User: The target is an HTH domain-containing protein from Flavobacteriales: MDIRIIIRIHNLVHIQQTGSPKSLAENLKLSERMVYHYLNYMKLEMNAPIVYNFKKQSYCYTEDAGFCFVRN

The starting antibody Fv is: VH: QVQLVQSGAELKKPGSSVKVSCKASGYTIYDQAVNWVKQAPGQGLEWIGRIYPSLGKIHYNQDFKDKATLTVDKSTNTAYMELSSLRSEDTAVYYCARGKFGIILDWGQGTLVTVSS VL: DIQMTQSPSTLSASVGDRVTITCKASENVVDQLSWYQQKPGKAPKLLIYGAVSLRTGVPSRFSGSGSGTDFTLTISSLQPDDFATYYCGQQLYHSPTFGQGTKVEVK

Co-folded model of the target and the binder:
Amino acid sequence: MDIRIIIRIHNLVHIQQTGSPKSLAENLKLSERMVYHYLNYMKLEMNAPIVYNFKKQSYCYTEDAGFCFVRN
Amino acid sequence: QVQLVQSGAELKKPGSSVKVSCKASGYTIYDQAVNWVKQAPGQGLEWIGRIYPSLGKIHYNQDFKDKATLTVDKSTNTAYMELSSLRSEDTAVYYCARGKFGIILDWGQGTLVTVSS
Amino acid sequence: DIQMTQSPSTLSASVGDRVTITCKASENVVDQLSWYQQKPGKAPKLLIYGAVSLRTGVPSRFSGSGSGTDFTLTISSLQPDDFATYYCGQQLYHSPTFGQGTKVEVK
């Protein structure tokens, strides 16, 4: 895991501007598969409360993993 | 090591209720979601509900909202599911499972509840 | 609710075979898809989470792929320990649902 990519993902998630998984992958110059590996690592190893918001088309932080999705 | 240990098998009569316990070790149950899942004999998995204790949120499968009640006892690190008004179709193995950010991770060993007259 | 449909329902295979199981979601679940293994009388065991990530301690012959609505679990070379029933599960925060299961049995 490259820490520089994690920081970029964090910054985009924080401001809710990651885009879709495809858009995020294009931005990071990674495959979608690799983006999922980074997000899964951040969620389980770093305890980052990341969920995908379908209305905003962005990954976002939430206290409840279901809260952001339910609002879609 | 994360472990969820459930209470033992229950034999119940129709119309009664049952309370299944799920004691966690290796983590603080209050800080993470607890999911409950039903598996009727020879059948697949059916999600019952989830409690997220630190946020005070409970989500039920609509099919179970009048059947199941989920609670957590912080002091004993134990989650509970109570099933009311038991019927023969409630006969199943019931699992508790640790959840983290939408991911179901560790499962208890299961509790067989048999409902017969 | 999001319906999860697995294919095939039953699969006969021999040790060493490449096994592929598919899971289709009725709606976009992005990467929120897990794969579980269950043996008779045992609790389900998480194999793959977030569509692609292998759980620690799971053999590397298991892999997951897909996103959105179409997902695949692959066992590159089936071992005797892999005869079991496999479930996909979408882990959307409000109402998780599971596929109906795929039984992998001895040919």
């Amino acid at each position: 895991m490259d820490i520089r990519i994690i920081i970029r993902i964090h910054n985009l998630v924080h401001i809710q501007q990651t885009g879709s998984p495809k858009s995020l992958a294009e931005n990071l110059k990674l495959s979608e598969r690799m983006v999922y590996h980074y997000l899964n690592y951040m969620k389980l190893e770093m305890n980052a409360p990341i969920v995908y918001n379908f209305k905003k088309q962005s990954y976002c932080y939430t206290e409840d993993a279901g809260f952001c999705f339910v609002r879609n | 090591q994360v472990q969820l240990v459930q209470s033992g098998a229950e034999l119940k009569k129709p119309g009664s209720s049952v309370k299944v316990s799920c004691k966690a070790s290796g983590y603080t149950i209050y800080d993470q979601a607890v999911n409950w899942v039903k598996q009727a004999p020879g059948q697949g998995l059916e999600w019952i509900g989830r409690i997220y204790p630190s946020l005070g949120k409970i989500h039920y499968n609509q099919d179970f909202k009048d059947k199941a009640t989920l609670t957590v006892d912080k002091s004993t690190n134990t989650a509970y599911m109570e099933l009311s008004s038991l019927r023969s179709e409630d006969t199943a193995v019931y699992y508790c499972a640790r959840g983290k950010f939408g991911i179901i991770l560790d499962w208890g060993q299961g509790t067989l509840v048999t409902v017969s007259s | 609710d999001i319906q999860m449909t697995q294919s095939p329902s039953t699969l006969s295979a021999s040790v060493g075979d490449r096994v592929t199981i598919t899971c289709k979601a009725s709606e976009n679940v992005v990467d929120q898809l897990s794969w579980y293994q269950q043996k008779p009388g045992k609790a389900p065991k998480l194999l793959i989470y977030g569509a692609v990530s292998l759980r620690t301690g799971v053999p590397s012959r298991f892999s997951g792929s897909g996103s959105g609505t179409d997902f695949t679990l692959t066992i590159s070379s089936l071992q005797p320990d892999d005869f079991a029933t496999y479930y996909c599960g979408q882990q959307l925060y409000h109402s998780p649902t599971f596929g109906q299961g795929t039984k992998v049995e001895v040919k």

Advisor: All structures and binding effects discussed here are computed predictions, not measurements.

User: I number each chain sequentially, with H: and L: for the binder's heavy and light chains and no prefix for the target. Does H:F101N make this binder stickier?

Advisor: Yes, it is predicted to be stickier. In CDR-H3, H:Phe101 rests against Lys43, Asn47, Ala48 and Pro49, whereas H:Asn101 hydrogen-bonds to the backbone of Lys43 and Ala48. Exposed backbone probably suits a small amide better than a nonpolar ring. This candidate becomes the template.

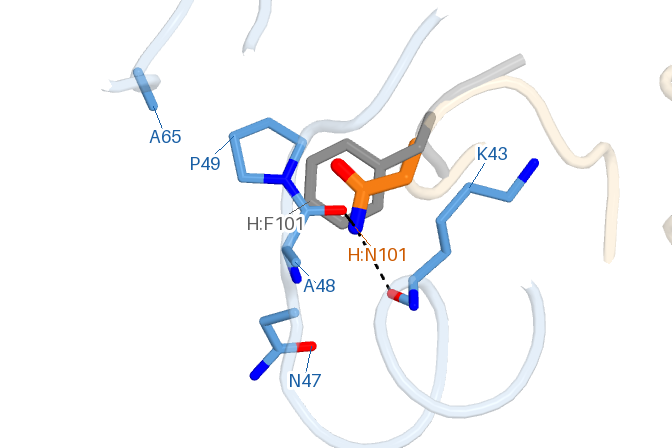
H:F101N near Lys43, Asn47, Ala48 and Pro49, with the old side chain gray, the new one orange and target residues blue. Dashes in these pictures mark polar contacts in a single prediction; the text counts only contacts that most of the models share.

User: Is L:N28F/L:S53Y likely to be harmful to binding?

Advisor: Yes, it is predicted to be very harmful. L:Asn28 in CDR-L1 touches Phe54, while L:Ser53 in CDR-L2 hydrogen-bonds to His37 and Asn40 on a target helix. With aromatic rings at both positions, no reliable bound arrangement emerges. Added bulk may be responsible, but neither substitution can be singled out.

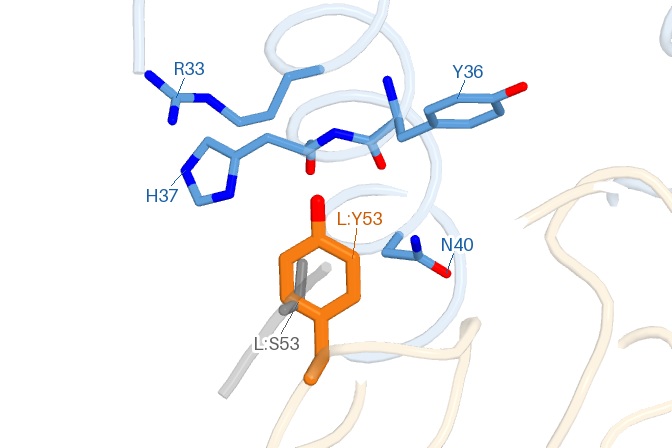
L:S53Y beside Tyr36, His37 and Asn40.

User: Verdict on L:S53H?

Advisor: Strongly detrimental, by prediction. The candidate has no dependable placement on the target. Histidine can form hydrogen bonds, but its ring probably cannot fit where the serine hydroxyl meets His37 and Asn40.

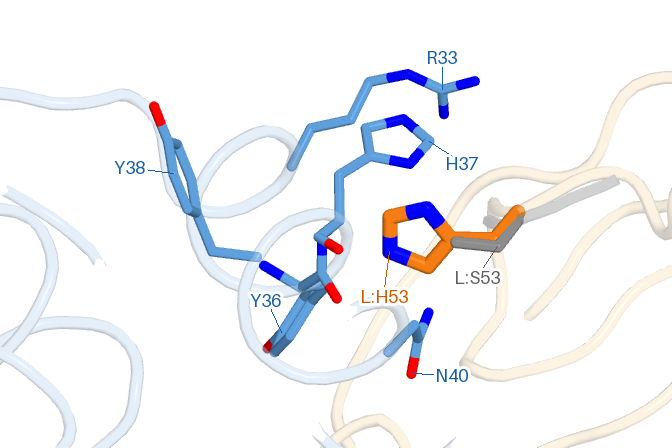
L:S53H laid onto the template's pose, near His37 and Asn40.

User: Does L:Y49D/L:S53T make the binder stickier?

Advisor: No, it is modelled as far less sticky. Framework residue L:Tyr49 lies against Asn40 and Leu44, and its backbone hydrogen-bonds to Asn40. Aspartate replaces that aromatic surface with a charge, while threonine adds a methyl beside the hydroxyl at L:53. Either could explain why no convincing complex forms.

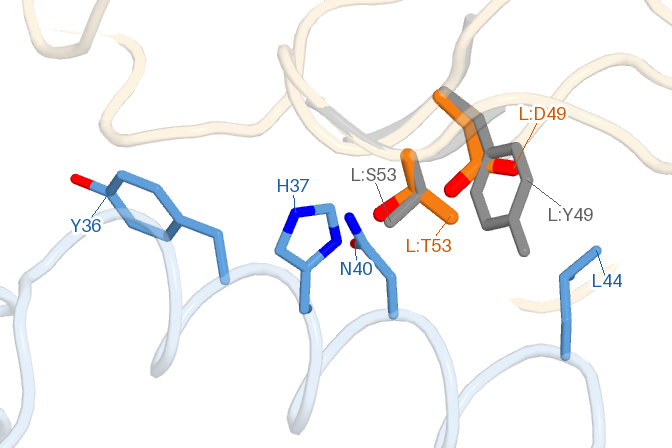
L:Y49D/L:S53T laid onto the template's pose, near His37, Asn40 and Leu44.

User: Is L:G50H/L:S53Y likely to be harmful?

Advisor: Yes, a large loss of binding is expected. In the template, the backbone of L:Gly50 hydrogen-bonds to Asn40, which L:Ser53 also engages. Large rings may crowd this close approach of CDR-L2 to the helix, though the candidate's position is too uncertain to confirm it.

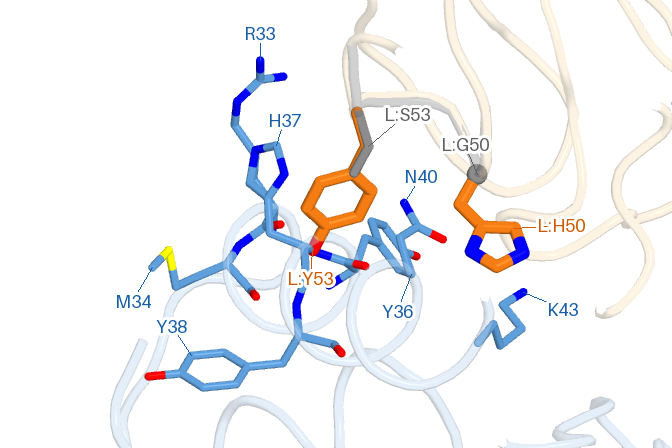
L:G50H/L:S53Y superimposed on the template's pose, near Tyr36, His37 and Asn40.

User: Verdict on H:L105K?

Advisor: Strongly detrimental in the predictions. H:Leu105 in CDR-H3 makes a hydrophobic contact with Leu44, and the lysine candidate finds no trustworthy fit. Partly burying a charge against leucine is a plausible cost.

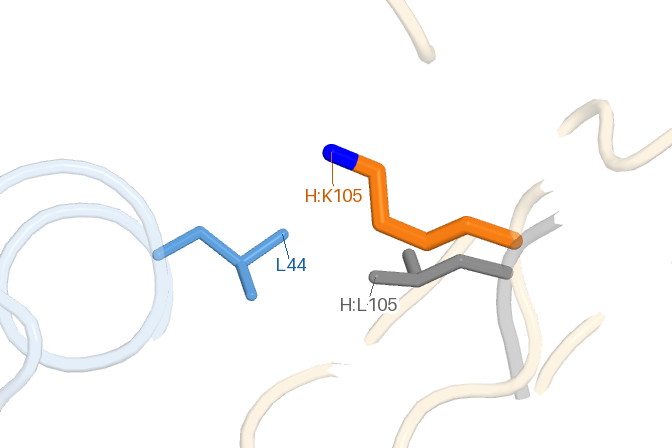
H:L105K beside Leu44.

User: Does L:S53N make the binder stickier?

Advisor: No, it is predicted to be much less sticky. Asparagine is polar and only modestly larger than serine, yet the binding mode is again unresolved. Bonding to His37 and Asn40 seems to depend on serine's size and geometry as well as its polarity.

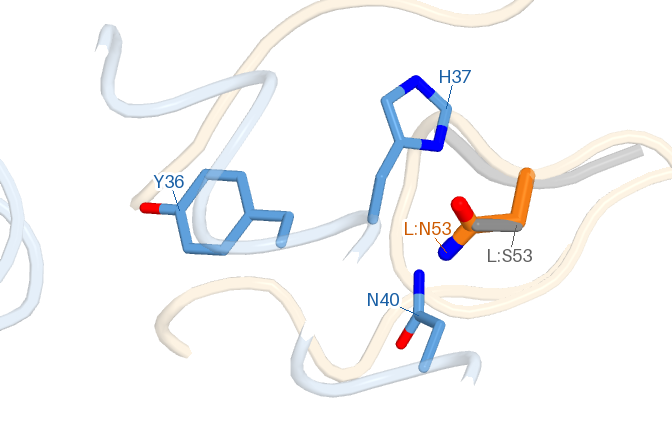
L:S53N laid onto the template's pose, near Tyr36, His37 and Asn40.

User: Is L:D31V likely to be harmful?

Advisor: Yes, the computed harm is large. L:Asp31 in CDR-L1 sits against Tyr36 and hydrogen-bonds to Tyr59. Valine's side chain cannot make that bond, which may be why this candidate cannot be placed reliably.

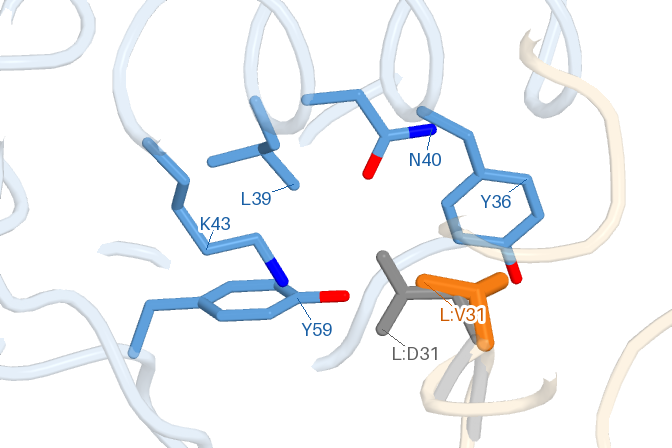
L:D31V superimposed on the template's pose, near Tyr36, Asn40 and Tyr59.

User: Verdict on L:V30F/L:Y93Q?

Advisor: Predicted to be strongly detrimental. L:Val30 nestles among Pro21, Tyr52 and Phe54, and L:Tyr93 in CDR-L3 also meets Phe54. Phenylalanine might overfill the first site, while glutamine removes a ring from the second. No credible complex emerges, and the effects cannot be separated.

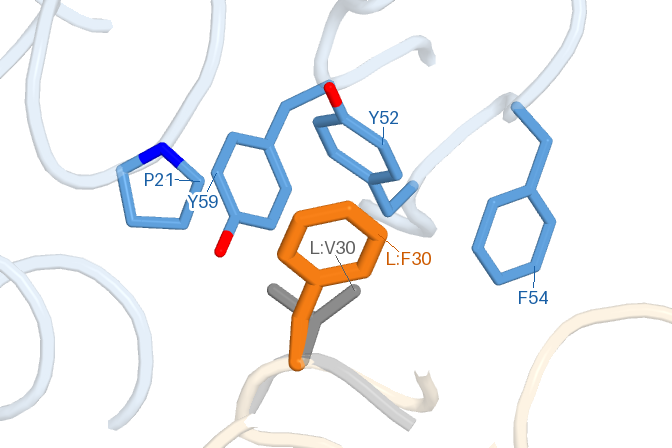
L:V30F among Pro21, Tyr52, Phe54 and Tyr59.

User: Does L:S53K/L:Y93R make the binder stickier?

Advisor: No, it is expected to be far less sticky. Long, positively charged side chains replace both the serine at His37 and Asn40 and the ring at Phe54. Either could be a mismatch, but the new contacts are too uncertain to interpret.

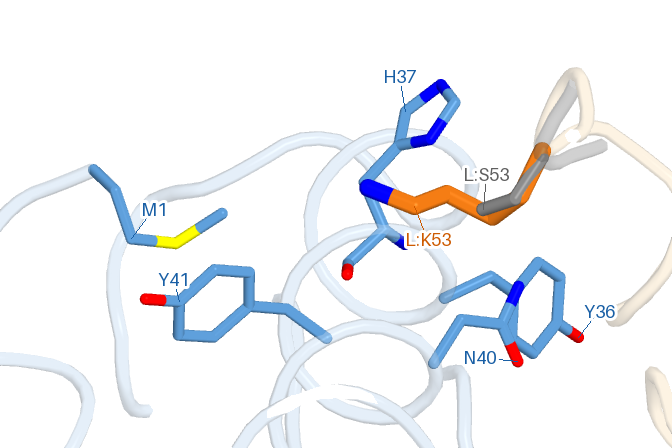
L:S53K laid onto the template's pose, near His37, Asn40 and Tyr41.

User: Is L:D31Y likely to be harmful?

Advisor: Yes, predicted binding falls sharply, with no well-defined complex. Tyrosine keeps a hydrogen-bonding group but holds it much farther out than aspartate does. Together with the valine result, this suggests that the site by Tyr36 and Tyr59 needs a polar group at a suitable reach.

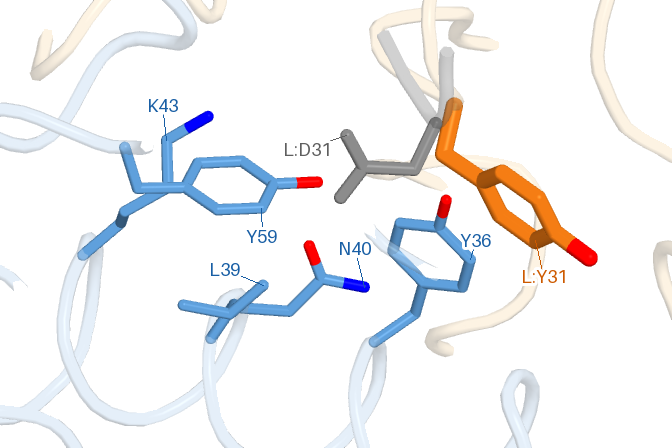
L:D31Y near Tyr36, Asn40 and Tyr59.

User: Verdict on L:L92Q?

Advisor: Beneficial, by prediction. In CDR-L3, L:Leu92 touches Phe54, whereas L:Gln92 lies against Val51. The binder shifts, L:Tyr93 gains a hydrogen bond to the Tyr52 backbone, and H:Ile103 leaves Leu44. The benefit may come from this repositioning as much as from glutamine itself. The template now carries H:F101N/L:L92Q.

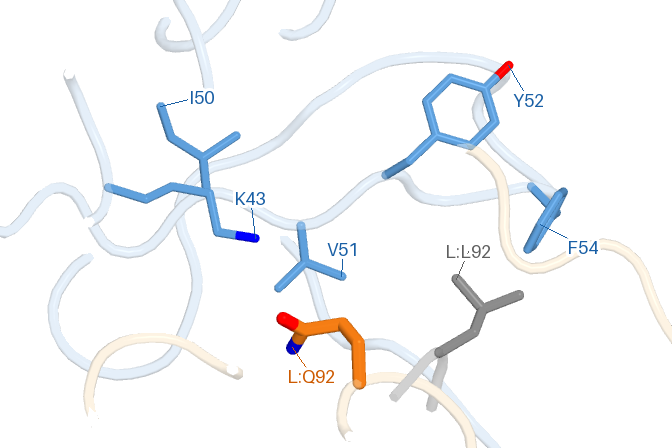
L:L92Q near Val51, Tyr52 and Phe54.

User: Does L:V52E make the binder stickier?

Advisor: No, it is modelled as far less sticky. L:Val52 in CDR-L2 rests on Arg33, Tyr36 and His37. Glutamate forms a salt bridge with Arg33 and a hydrogen bond to His37, but gives up Tyr36. As the binder moves, L:Asp31 and L:Gln32 bond to Asn40 and H:Ile103 regains Leu44, while L:Tyr49 loses its bond to Asn40, L:Val30 leaves Pro21 and H:Lys100 stops resting on Asn47. The new polar contacts apparently cannot repay the disturbed fit.

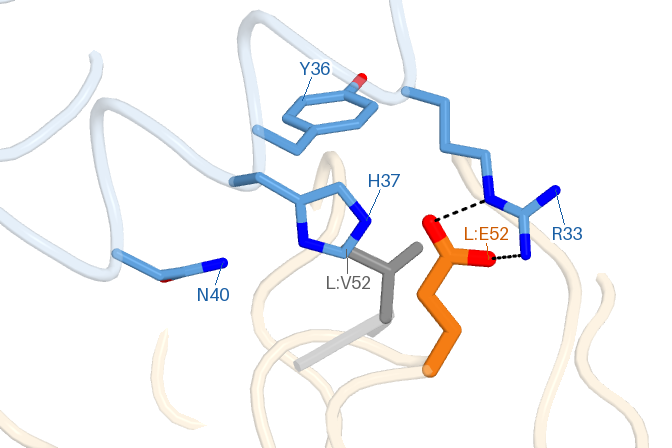
L:V52E beside Arg33, Tyr36 and His37.

User: Is L:H94D likely to be harmful?

Advisor: Yes, it is predicted to be harmful. L:His94 in CDR-L3 only grazes Arg71, and aspartate holds no lasting target contact despite its complementary charge. The binder shifts, and L:Gln92 replaces L:Tyr93 in bonding to the Tyr52 backbone. H:Asn101 also bonds to the Asn47 backbone, and H:Ile103 returns to Leu44. These contacts do not clearly explain the loss.

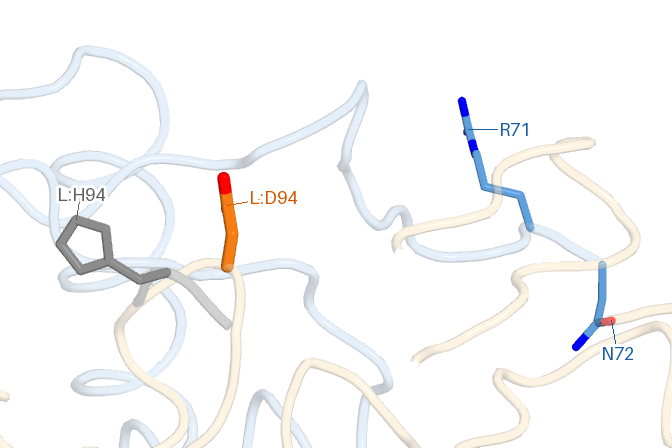
L:H94D near Arg71 and Asn72.

User: Verdict on L:Q92D/L:Y93F?

Advisor: Strongly detrimental, as computed. L:Asp92 scarcely reaches Val51, where glutamine sits in contact. L:Phe93 lies against Tyr52 and Phe54 but has no hydroxyl to bond with the Tyr52 backbone. Either loss, or the added charge, could contribute.

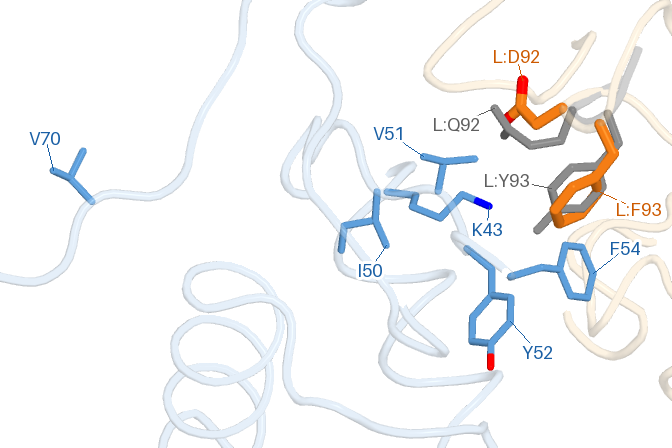
L:Q92D/L:Y93F near Val51, Tyr52 and Phe54.

User: Does H:L105S/L:Y93K make the binder stickier?

Advisor: No, it is predicted to be much less sticky. Neither new residue stays in touch with the target, so H:105 loses Leu44, and L:93 loses Phe54 and the Tyr52 backbone. In the shifted complex, H:Ile103 takes over at Leu44 and L:Gln92 at Tyr52 and Phe54, apparently without making up the difference.

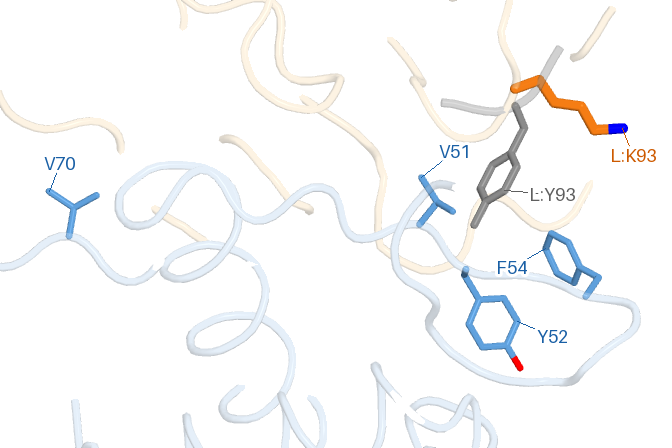
L:Y93K near Val51, Tyr52, Phe54 and Val70.

User: Is H:I29V/L:D31H likely to be harmful?

Advisor: No, it is predicted to be beneficial, and both substitutions join the template. H:29 in CDR-H1 has no consistent target contact as isoleucine or valine. L:Asp31 by this stage only touches Tyr36, whereas L:His31 lies against Tyr36 and Tyr59 and hydrogen-bonds to Asn40 and Tyr59.

Elsewhere, L:Gln92 gains a hydrogen bond to Lys43 and a backbone pairing with Cys68, which L:Tyr93 now touches. L:Val30 leaves Pro21, and L:Gln32 loses its bond to Lys43. Histidine, polar unlike valine and shorter than tyrosine, plausibly suits this site, but neither substitution is tested alone.

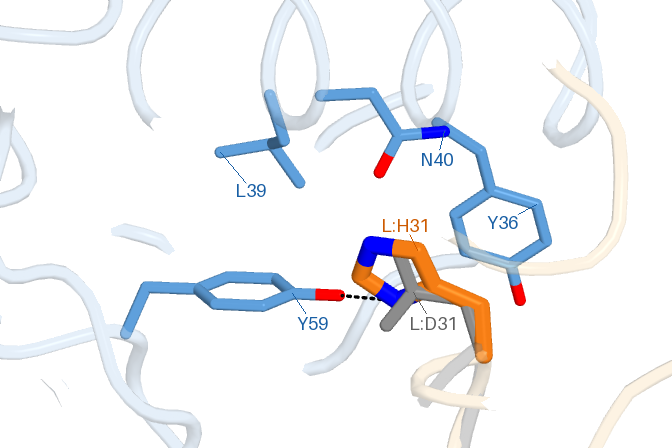
L:D31H among Tyr36, Leu39, Asn40 and Tyr59.

User: Which design is best overall, and what does this target want from a binder?

Advisor: The best carries H:I29V/H:F101N/L:D31H/L:L92Q. It is predicted to bind far better than the starting design, with a confidently modelled interface.

Its sequence is: VH: QVQLVQSGAELKKPGSSVKVSCKASGYTVYDQAVNWVKQAPGQGLEWIGRIYPSLGKIHYNQDFKDKATLTVDKSTNTAYMELSSLRSEDTAVYYCARGKNGIILDWGQGTLVTVSS VL: DIQMTQSPSTLSASVGDRVTITCKASENVVHQLSWYQQKPGKAPKLLIYGAVSLRTGVPSRFSGSGSGTDFTLTISSLQPDDFATYYCGQQQYHSPTFGQGTKVEVK

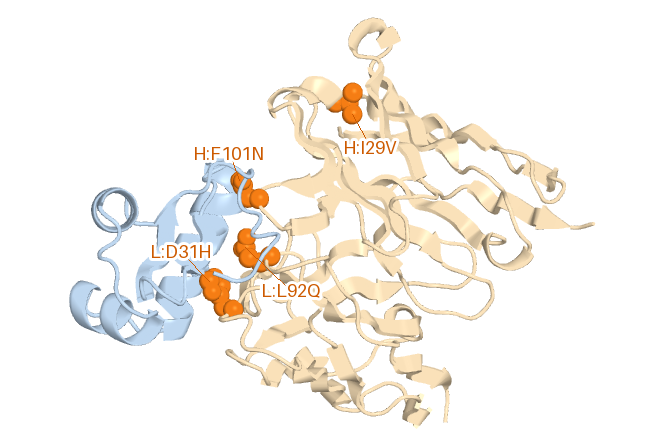
The whole final complex, with the target pale blue, the binder pale orange and the side chains of H:I29V/H:F101N/L:D31H/L:L92Q as orange spheres.

Along the helix from Arg33 to Leu44, the predictions favor a close fit: serine at L:53 for His37 and Asn40, valine at L:52, and leucine at H:105 against Leu44. They also favor a small amide at H:101 to bond with the backbone of Lys43, Asn47 and Ala48. Histidine at L:31, tyrosine at L:49 and glycine at L:50 all engage Asn40, though their support comes from paired substitutions.

Around Val51, Tyr52 and Phe54, the predictions favor glutamine at L:92 and, again from paired substitutions, tyrosine at L:93 and valine at L:30. Histidine is preferred to aspartate at L:94, where it ends up meeting Cys68, Val70 and Arg71.

They disfavor enlarging L:Ser53, placing valine or tyrosine at L:31, putting lysine against Leu44, and adding an acidic residue merely because a target arginine is nearby.